User: What chemical problem does this site on a bacterial stress responsive protein pose for a nanobody?

Target: MLKHIVLWKIKNEFQGVPKYQLIQEFKEKLERLPELISDIIHLQVFVNFEGEGEQFCDICLFSIHADRDSLKRYDAHPEHQKVLSFAKNIVTERRVVDALS

Starting nanobody: QVQLQESGGGLVQAGGSLRLSCAASGSSFDRYIFDWDRQAPGKQRELVATITSRGVTTYADSVKGRFTISRDNAKNTVYLQMNSLKPEDTAVYYCNAATFGRSGKLEDYWGQGTQVTVSS

Here is the predicted structure of the unmutated complex.
Amino acid sequence: MLKHIVLWKIKNEFQGVPKYQLIQEFKEKLERLPELISDIIHLQVFVNFEGEGEQFCDICLFSIHADRDSLKRYDAHPEHQKVLSFAKNIVTERRVVDALS
Amino acid sequence: QVQLQESGGGLVQAGGSLRLSCAASGSSFDRYIFDWDRQAPGKQRELVATITSRGVTTYADSVKGRFTISRDNAKNTVYLQMNSLKPEDTAVYYCNAATFGRSGKLEDYWGQGTQVTVSS
């Protein structure tokens, strides 16, 4: 199985919407993806509860996919692409780990 | 790095149409997500439409069914087709290109804007 881990930093605000609400909207959009994309075996979202400073990220996605081809189909899926459009507006930084198990 | 040049704005009667163009120069056009945003006098900048590197489009509710964003990767150009224009569409329209750089940080670039004025 392939483990897909993504960490993001989120803007302090976007169009008058504060950071905590941007994070909740992003989390909700991510959490709907398993209903829409069959290539997701597991998906979990974590929100950083306390960290400040450059070393901390704000939100994390952990997902499990069958293999590399399944991850590619997930990445290209229109519903995932819509979430990327939203993320582009609110994300300042993105880091990724893909690991085989 | 990318430089963006908008064109196609102008004065149009309500119910009319305009097509905006955003010509991109520089490398890696295929990797960018592009937006059209607009800003009316005294208002905040508003996201109008987005097209991903894979061609998936999204729209603000205020323009759904009337506006169409598209991209031509061969011409390094993004378009906004605006139909059934209303006076409330009057604004300066901006093109934005964004991608994540090697540092993982979002890098984005804006054009200078093009004025669209819709008369009643």

Model: The site mixes charged and polar side chains, which are costly to bury without partners, with a few hydrophobic ones. The target's Asp75, Gln81, Ser85 and Lys88 lie on a helical surface, while its strand from Thr92 to Arg95 offers backbone hydrogen bonds.

All structures and outcomes here come from computation rather than experiment. Numbering is sequential along each chain, and swaps are always in the binder. Each variant is compared with the baseline, the best design so far.

User: Suppose someone swaps in p.Thr58Val + p.Phe100Tyr. Would that be an upgrade for binding?

Model: Yes, a predicted upgrade, and the new baseline. In CDR2, Thr58 rests against target Lys82, whereas valine only grazes it and Ser85. In CDR3, Tyr100 keeps the ring's contacts with target Val91 and Arg94 but loses Glu93. These contacts don't explain the gain.

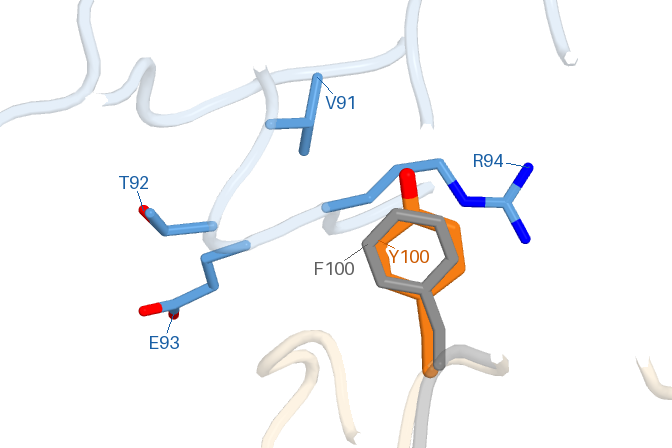
The p.Phe100Tyr swap, with the old side chain gray, the new one orange, and target Val91 to Arg94 blue. In every panel, a dashed line is a polar contact in that particular model; some don't hold up in repeat predictions, and the text doesn't count them.

User: How's binding affected by p.Thr52Asn + p.Asn96Tyr?

Model: Very negatively, in the prediction. The baseline's Thr52 hydrogen-bonds to target Gln81, and its Asn96, in CDR3, to target Lys88. The variant has no reliable pose, so disruption of those bonds is only an inference.

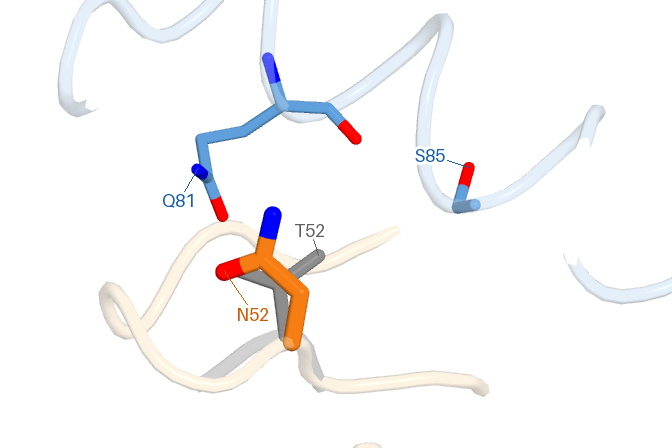
The p.Thr52Asn swap near target Gln81 and Ser85, with the variant laid onto the baseline's pose.

User: Is binding to the target worse or better with p.Asp35Gly + p.Arg54Gly?

Model: Worse, as modelled. Asp35 in CDR1 forms a salt bridge with target Lys88, and Arg54 in CDR2 forms one with target Asp75. Glycine has no side chain to sustain either, which probably explains the decline, though their shares can't be separated.

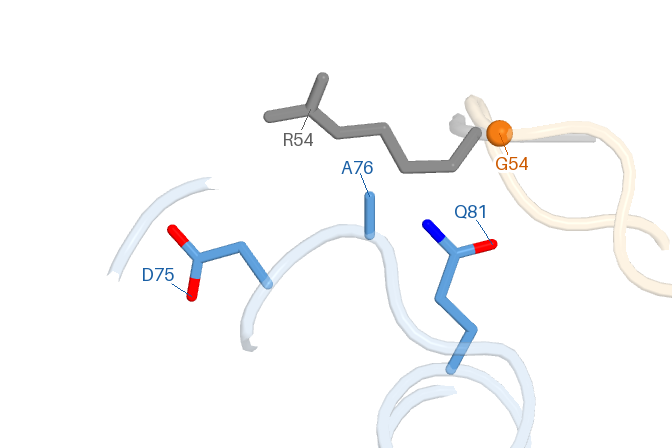
The p.Arg54Gly swap beside target Asp75, Ala76 and Gln81.

User: Evaluate p.Thr52Ser + p.Gly104Ala + p.Leu106Ile: better binder, worse binder, or equivalent?

Model: A far worse predicted binder. In the baseline's CDR3, Gly104 and Leu106 pair backbone to backbone with target Arg94 and Thr92. An added methyl or shifted branch might strain that pairing, and serine might fit target Gln81 less snugly, but the variant can't be placed confidently.

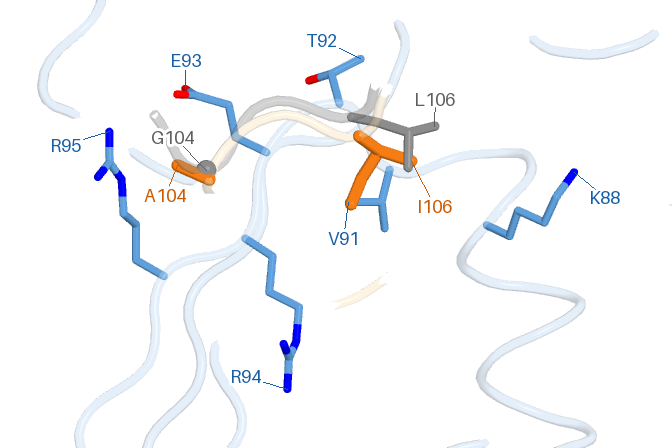
The p.Leu106Ile + p.Gly104Ala swaps along target Lys88 and Val91 to Arg95.

User: Would swapping in p.Ile33Phe + p.Thr52Gly + p.Leu106Met be an upgrade?

Model: No, a computed downgrade. Phe33 in CDR1 keeps isoleucine's contact with target Lys88 and adds Leu84. Met106 retains the backbone bond to target Thr92 and also reaches Lys88. Gly52, however, gives up the hydrogen bond and packing with target Gln81, which may outweigh those additions.

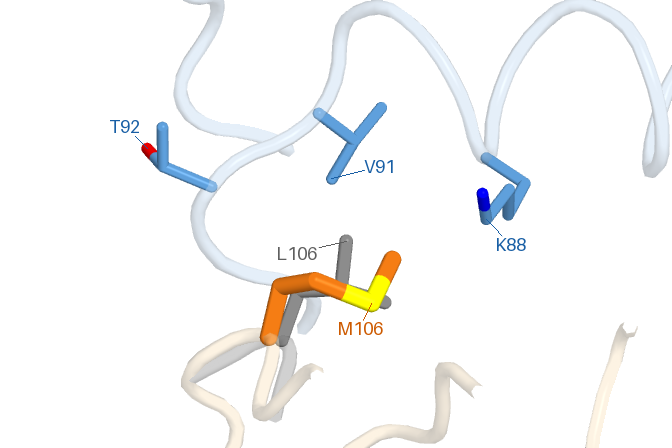
The p.Leu106Met swap near target Lys88, Val91 and Thr92.

User: How's binding affected by p.Arg54His + p.Tyr100Asp + p.Gly104Glu?

Model: Negatively, by a wide predicted margin, with no dependable pose. Histidine is a poor substitute for arginine opposite target Asp75, aspartate removes the ring lying against target Val91 and Arg94, and glutamate may crowd the strand pairing. Any could contribute.

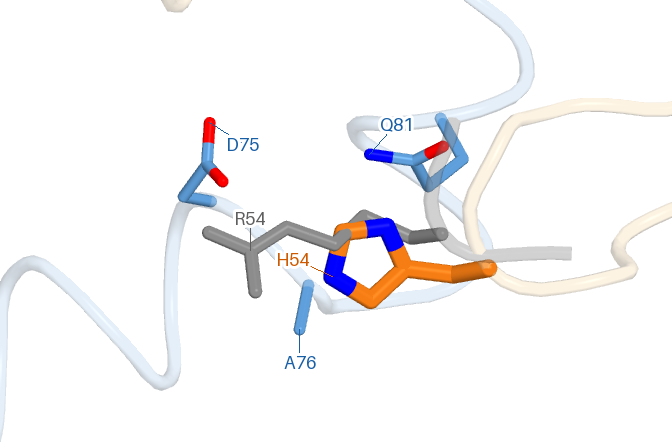
The p.Arg54His swap beside target Asp75, Ala76 and Gln81.

User: Is binding worse or better with p.Ser53Gly + p.Ser103Lys + p.Gly104His?

Model: Far worse, by prediction. Gly53 loses a faint CDR2 contact with target Gln81, and Lys103 loses serine's backbone hydrogen bond to target Arg95, perhaps through charge repulsion. Yet His104 keeps the bond to target Arg94 and leans on Arg95, while framework Arg45 gains a backbone bond to target Gln15. The contacts hardly explain so large a drop.

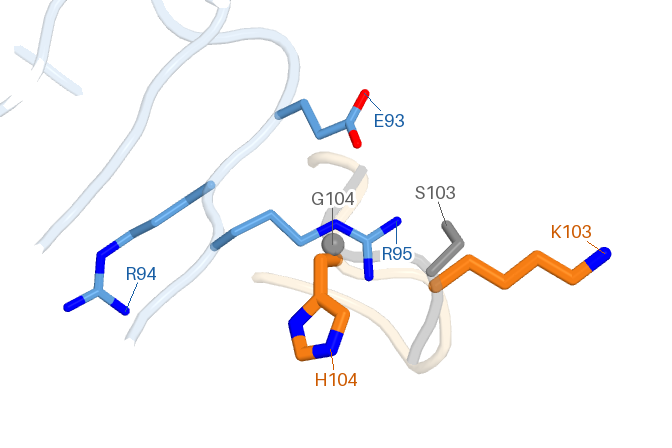
The p.Gly104His + p.Ser103Lys swaps beside target Glu93, Arg94 and Arg95.

User: Evaluate p.Ala98Tyr + p.Lys105Asn + p.Leu106His: better, worse, or equivalent?

Model: A much worse binder, as computed. The original CDR3 residues sit against target Lys88, Glu93 and Thr92, respectively. Tyrosine may be too bulky, asparagine drops a complementary charge, and histidine is more polar than leucine, but there is no trustworthy pose to check these ideas against.

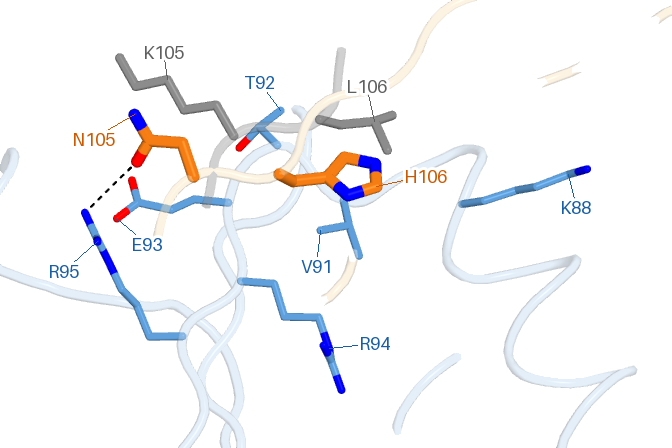
The p.Leu106His + p.Lys105Asn swaps along target Lys88 and Val91 to Arg95.

User: Suppose someone swaps in p.Ile33Phe + p.Arg54Glu. Is that an upgrade?

Model: No, more of a wash in the prediction, so the baseline stays. Phe33 extends from target Lys88 across Leu84 and Ser85. Glu54 still touches target Ala76 and Gln81 but loses the Asp75 salt bridge, and binder Asn96 loses its bond to target Lys88. Gains and losses plausibly cancel.

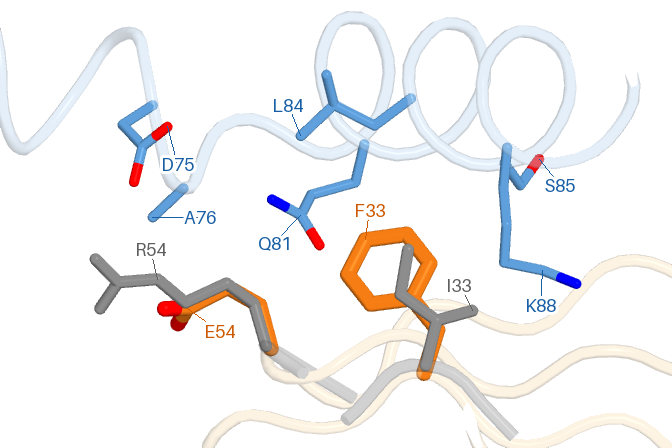
The p.Ile33Phe + p.Arg54Glu swaps with target Asp75, Gln81, Leu84, Ser85 and Lys88.

User: How's binding affected by p.Val56Thr + p.Tyr100Glu + p.Gly104Tyr?

Model: It is expected to suffer badly. The baseline's Val56, in CDR2, nestles against target Pro78 and Gln81, and its Tyr100 against target Val91 and Arg94. More polar replacements may spoil that packing, or a ring at 104 may obstruct the strand pairing. The variant's placement is uncertain.

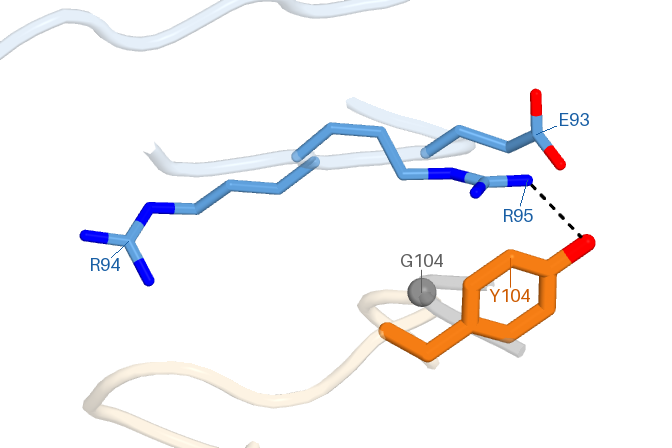
The p.Gly104Tyr swap beside target Glu93, Arg94 and Arg95.

User: Is binding worse or better with p.Ala98Tyr + p.Ser103Asn + p.Lys105Arg?

Model: Much worse, as modelled. Tyr98 and Asn103 keep their target partners, Lys88 and Arg95, and Arg105 gains a salt bridge to target Glu93. But the pose shifts, possibly to accommodate tyrosine. Despite new contacts with target Ser85 and Ala76, binder Ile33 leaves target Lys88, and binder Thr52 and Arg54 lose their bonds to target Gln81 and Asp75.

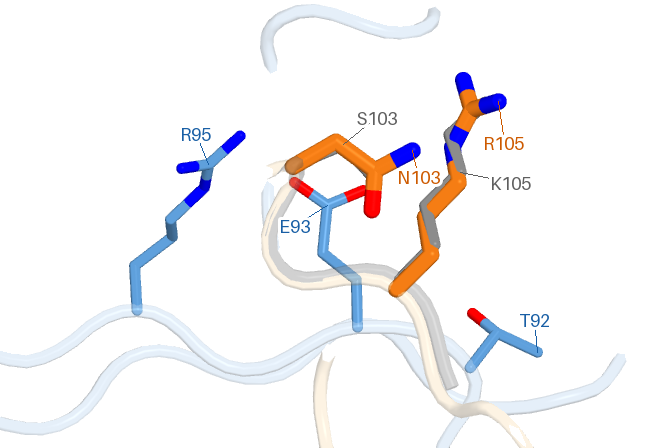
The p.Lys105Arg + p.Ser103Asn swaps near target Thr92, Glu93 and Arg95.

User: Evaluate p.Thr50Ser + p.Thr52Asn + p.Gly104Tyr: better, worse, or equivalent?

Model: A far worse binder, by prediction, with no settled pose. Thr50 in CDR2 only brushes target Ser85, whereas binder Thr52 and Gly104 hydrogen-bond to target Gln81 and Arg94. That makes the swaps at 52 and 104 the likelier causes.

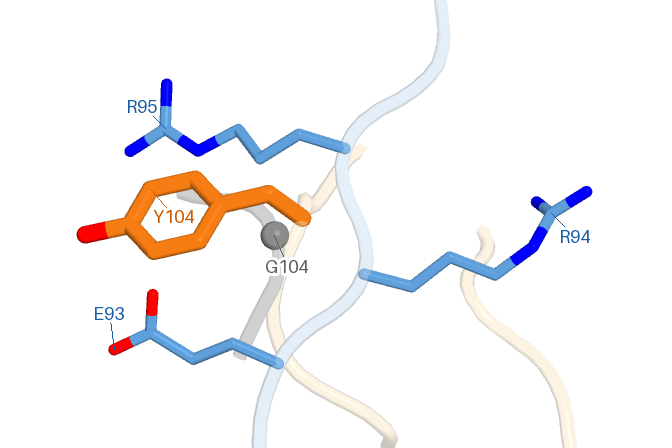
The p.Gly104Tyr swap with target Glu93 to Arg95.

User: Would p.Val56Ala + p.Leu106Tyr be an upgrade for binding?

Model: No, a large predicted downgrade. Alanine may be too short to cover target Pro78 and Gln81 as valine does, and tyrosine may fit poorly where leucine meets target Thr92. The modelled arrangement is too uncertain to tell.

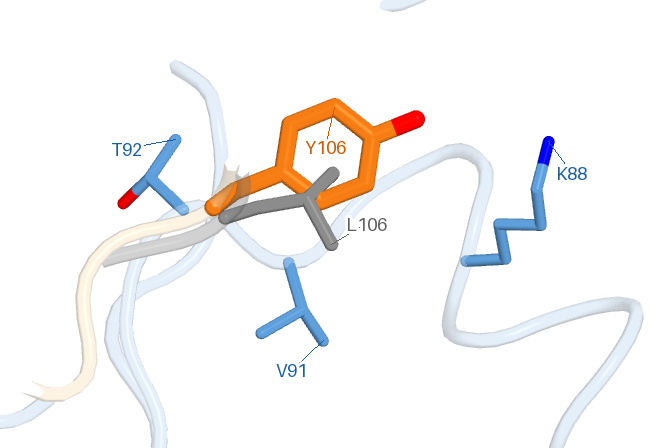
The p.Leu106Tyr swap near target Lys88, Val91 and Thr92.

User: How's binding affected by p.Thr52Phe + p.Arg54Ala + p.Tyr100Phe?

Model: Very negatively, as computed, and no credible pose emerges. Phe52 lacks the hydroxyl for bonding to target Gln81, and Ala54 cannot bridge to target Asp75. Phe100 restores the starting ring, which fits against target Val91 and Arg94 in that design, so it seems less suspect.

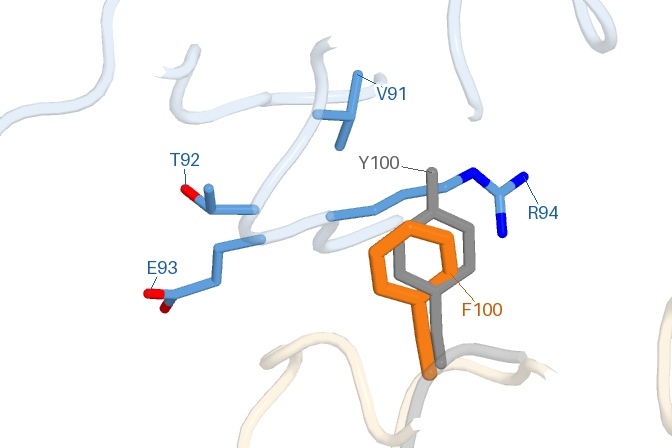
The p.Tyr100Phe swap along target Val91 to Arg94.

User: Is binding worse or better with p.Ile33Phe + p.Arg54Lys + p.Ser103Asn?

Model: Better, in the prediction, and this becomes the baseline. Phe33 covers target Leu84 and Ser85 as well as Lys88, and Asn103 preserves the backbone bond to target Arg95. Lys54 touches only target Gln81, giving up the salt bridge, and binder Asn96 loses its bond to target Lys88. Broader aromatic packing may help, but Phe33 with Glu54 only breaks even, so Lys54 or Asn103 probably matters too.

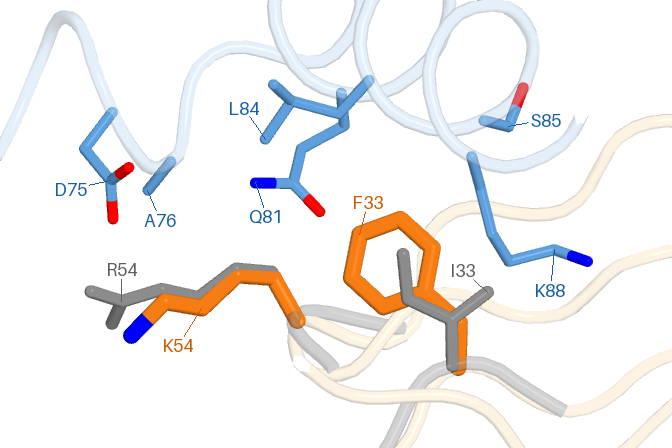
The p.Ile33Phe + p.Arg54Lys swaps with target Asp75, Gln81, Leu84, Ser85 and Lys88.

User: Evaluate p.Ser53Gly + p.Asn96Ser + p.Gly104Ile: better, worse, or equivalent?

Model: A far worse modelled binder. Binder positions 53 and 96 have little contact to lose, but Ile104 drops the backbone bond to target Arg94, and its neighbours Asn103 and Leu106 lose theirs to target Arg95 and Thr92. Binder Tyr100 picks up target Trp8, Leu84 and Lys88, suggesting that the loop has slipped off the strand.

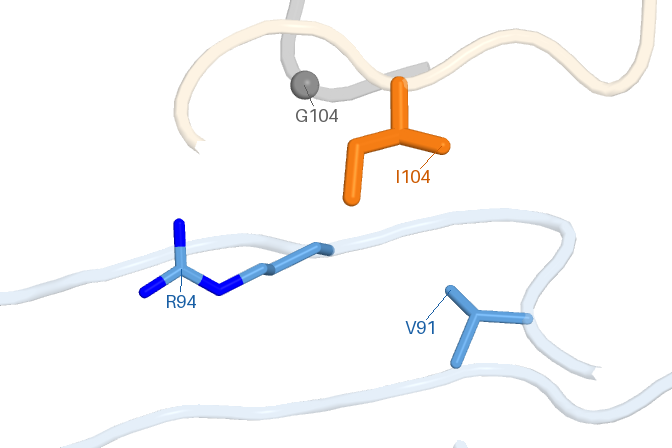
The p.Gly104Ile swap near target Val91 and Arg94, with the old binder laid onto the new pose.

User: Suppose someone swaps in p.Phe34Met + p.Thr50Ser + p.Asn96His. Would that be an upgrade?

Model: Yes, a predicted upgrade, and all three carry forward. Ser50 hydrogen-bonds to target Ser85, which threonine merely skims. Position 34 in CDR1 has no stable target contact before or after, while His96 and Ala98 in the binder lose touch with target Lys88. The new bond is a plausible cause, though no variant isolates it.

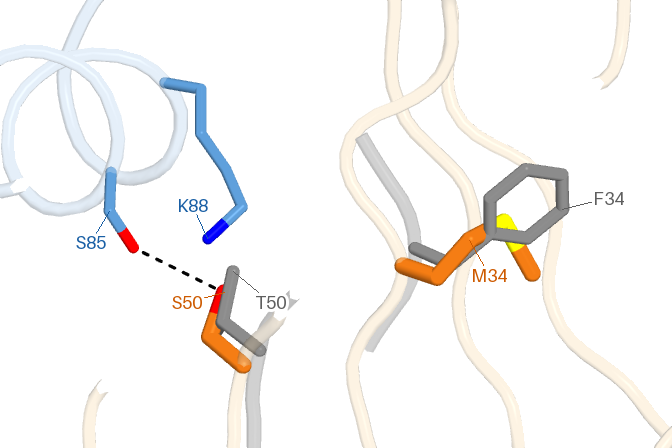
The p.Thr50Ser + p.Phe34Met swaps with target Ser85 and Lys88.

User: Which design is best overall?

Model: That latest baseline, which has a confidently modelled interface and is predicted to bind far better than the start. It carries p.Ile33Phe + p.Phe34Met + p.Thr50Ser + p.Arg54Lys + p.Thr58Val + p.Asn96His + p.Phe100Tyr + p.Ser103Asn.

Final sequence: QVQLQESGGGLVQAGGSLRLSCAASGSSFDRYFMDWDRQAPGKQRELVASITSKGVTVYADSVKGRFTISRDNAKNTVYLQMNSLKPEDTAVYYCHAATYGRNGKLEDYWGQGTQVTVSS

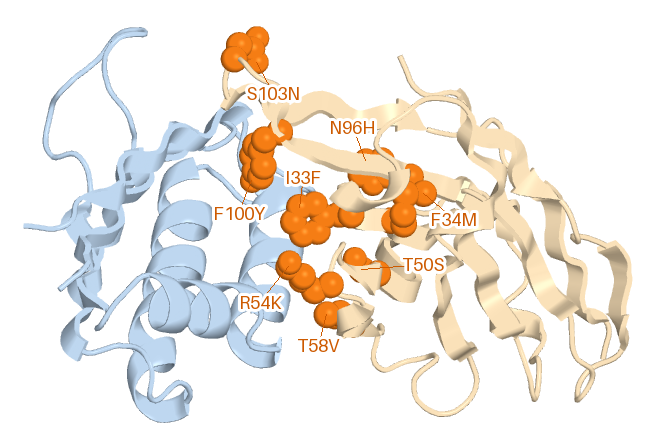
The final complex, with the target pale blue, the binder pale orange, and side chains that differ from the start as orange spheres.

User: What does this target want from a binder?

Model: The predictions favor holding the helical surface and the strand together, though swaps always come in groups, so individual preferences are inferred.

On the helical side, they favor an aromatic Phe33 over target Leu84, Ser85 and Lys88, with an acidic Asp35 pairing with that lysine. The binder's small hydroxyl residues, Ser50 and Thr52, bond to target Ser85 and Gln81, and its valines at 56 and 58 cover target Pro78 and Lys82. Lysine serves at binder position 54 even without a salt bridge.

Along the strand, they favor backbone bonds from binder Asn103, Gly104 and Leu106 to target Arg95, Arg94 and Thr92, with binder Tyr100 against target Val91 and Arg94, and binder Lys105 beside target Glu93.

The binder changes to avoid are those seen only in losing variants, notably replacing Thr52, Gly104 or Leu106, putting tyrosine at 98, or putting an acid at 100.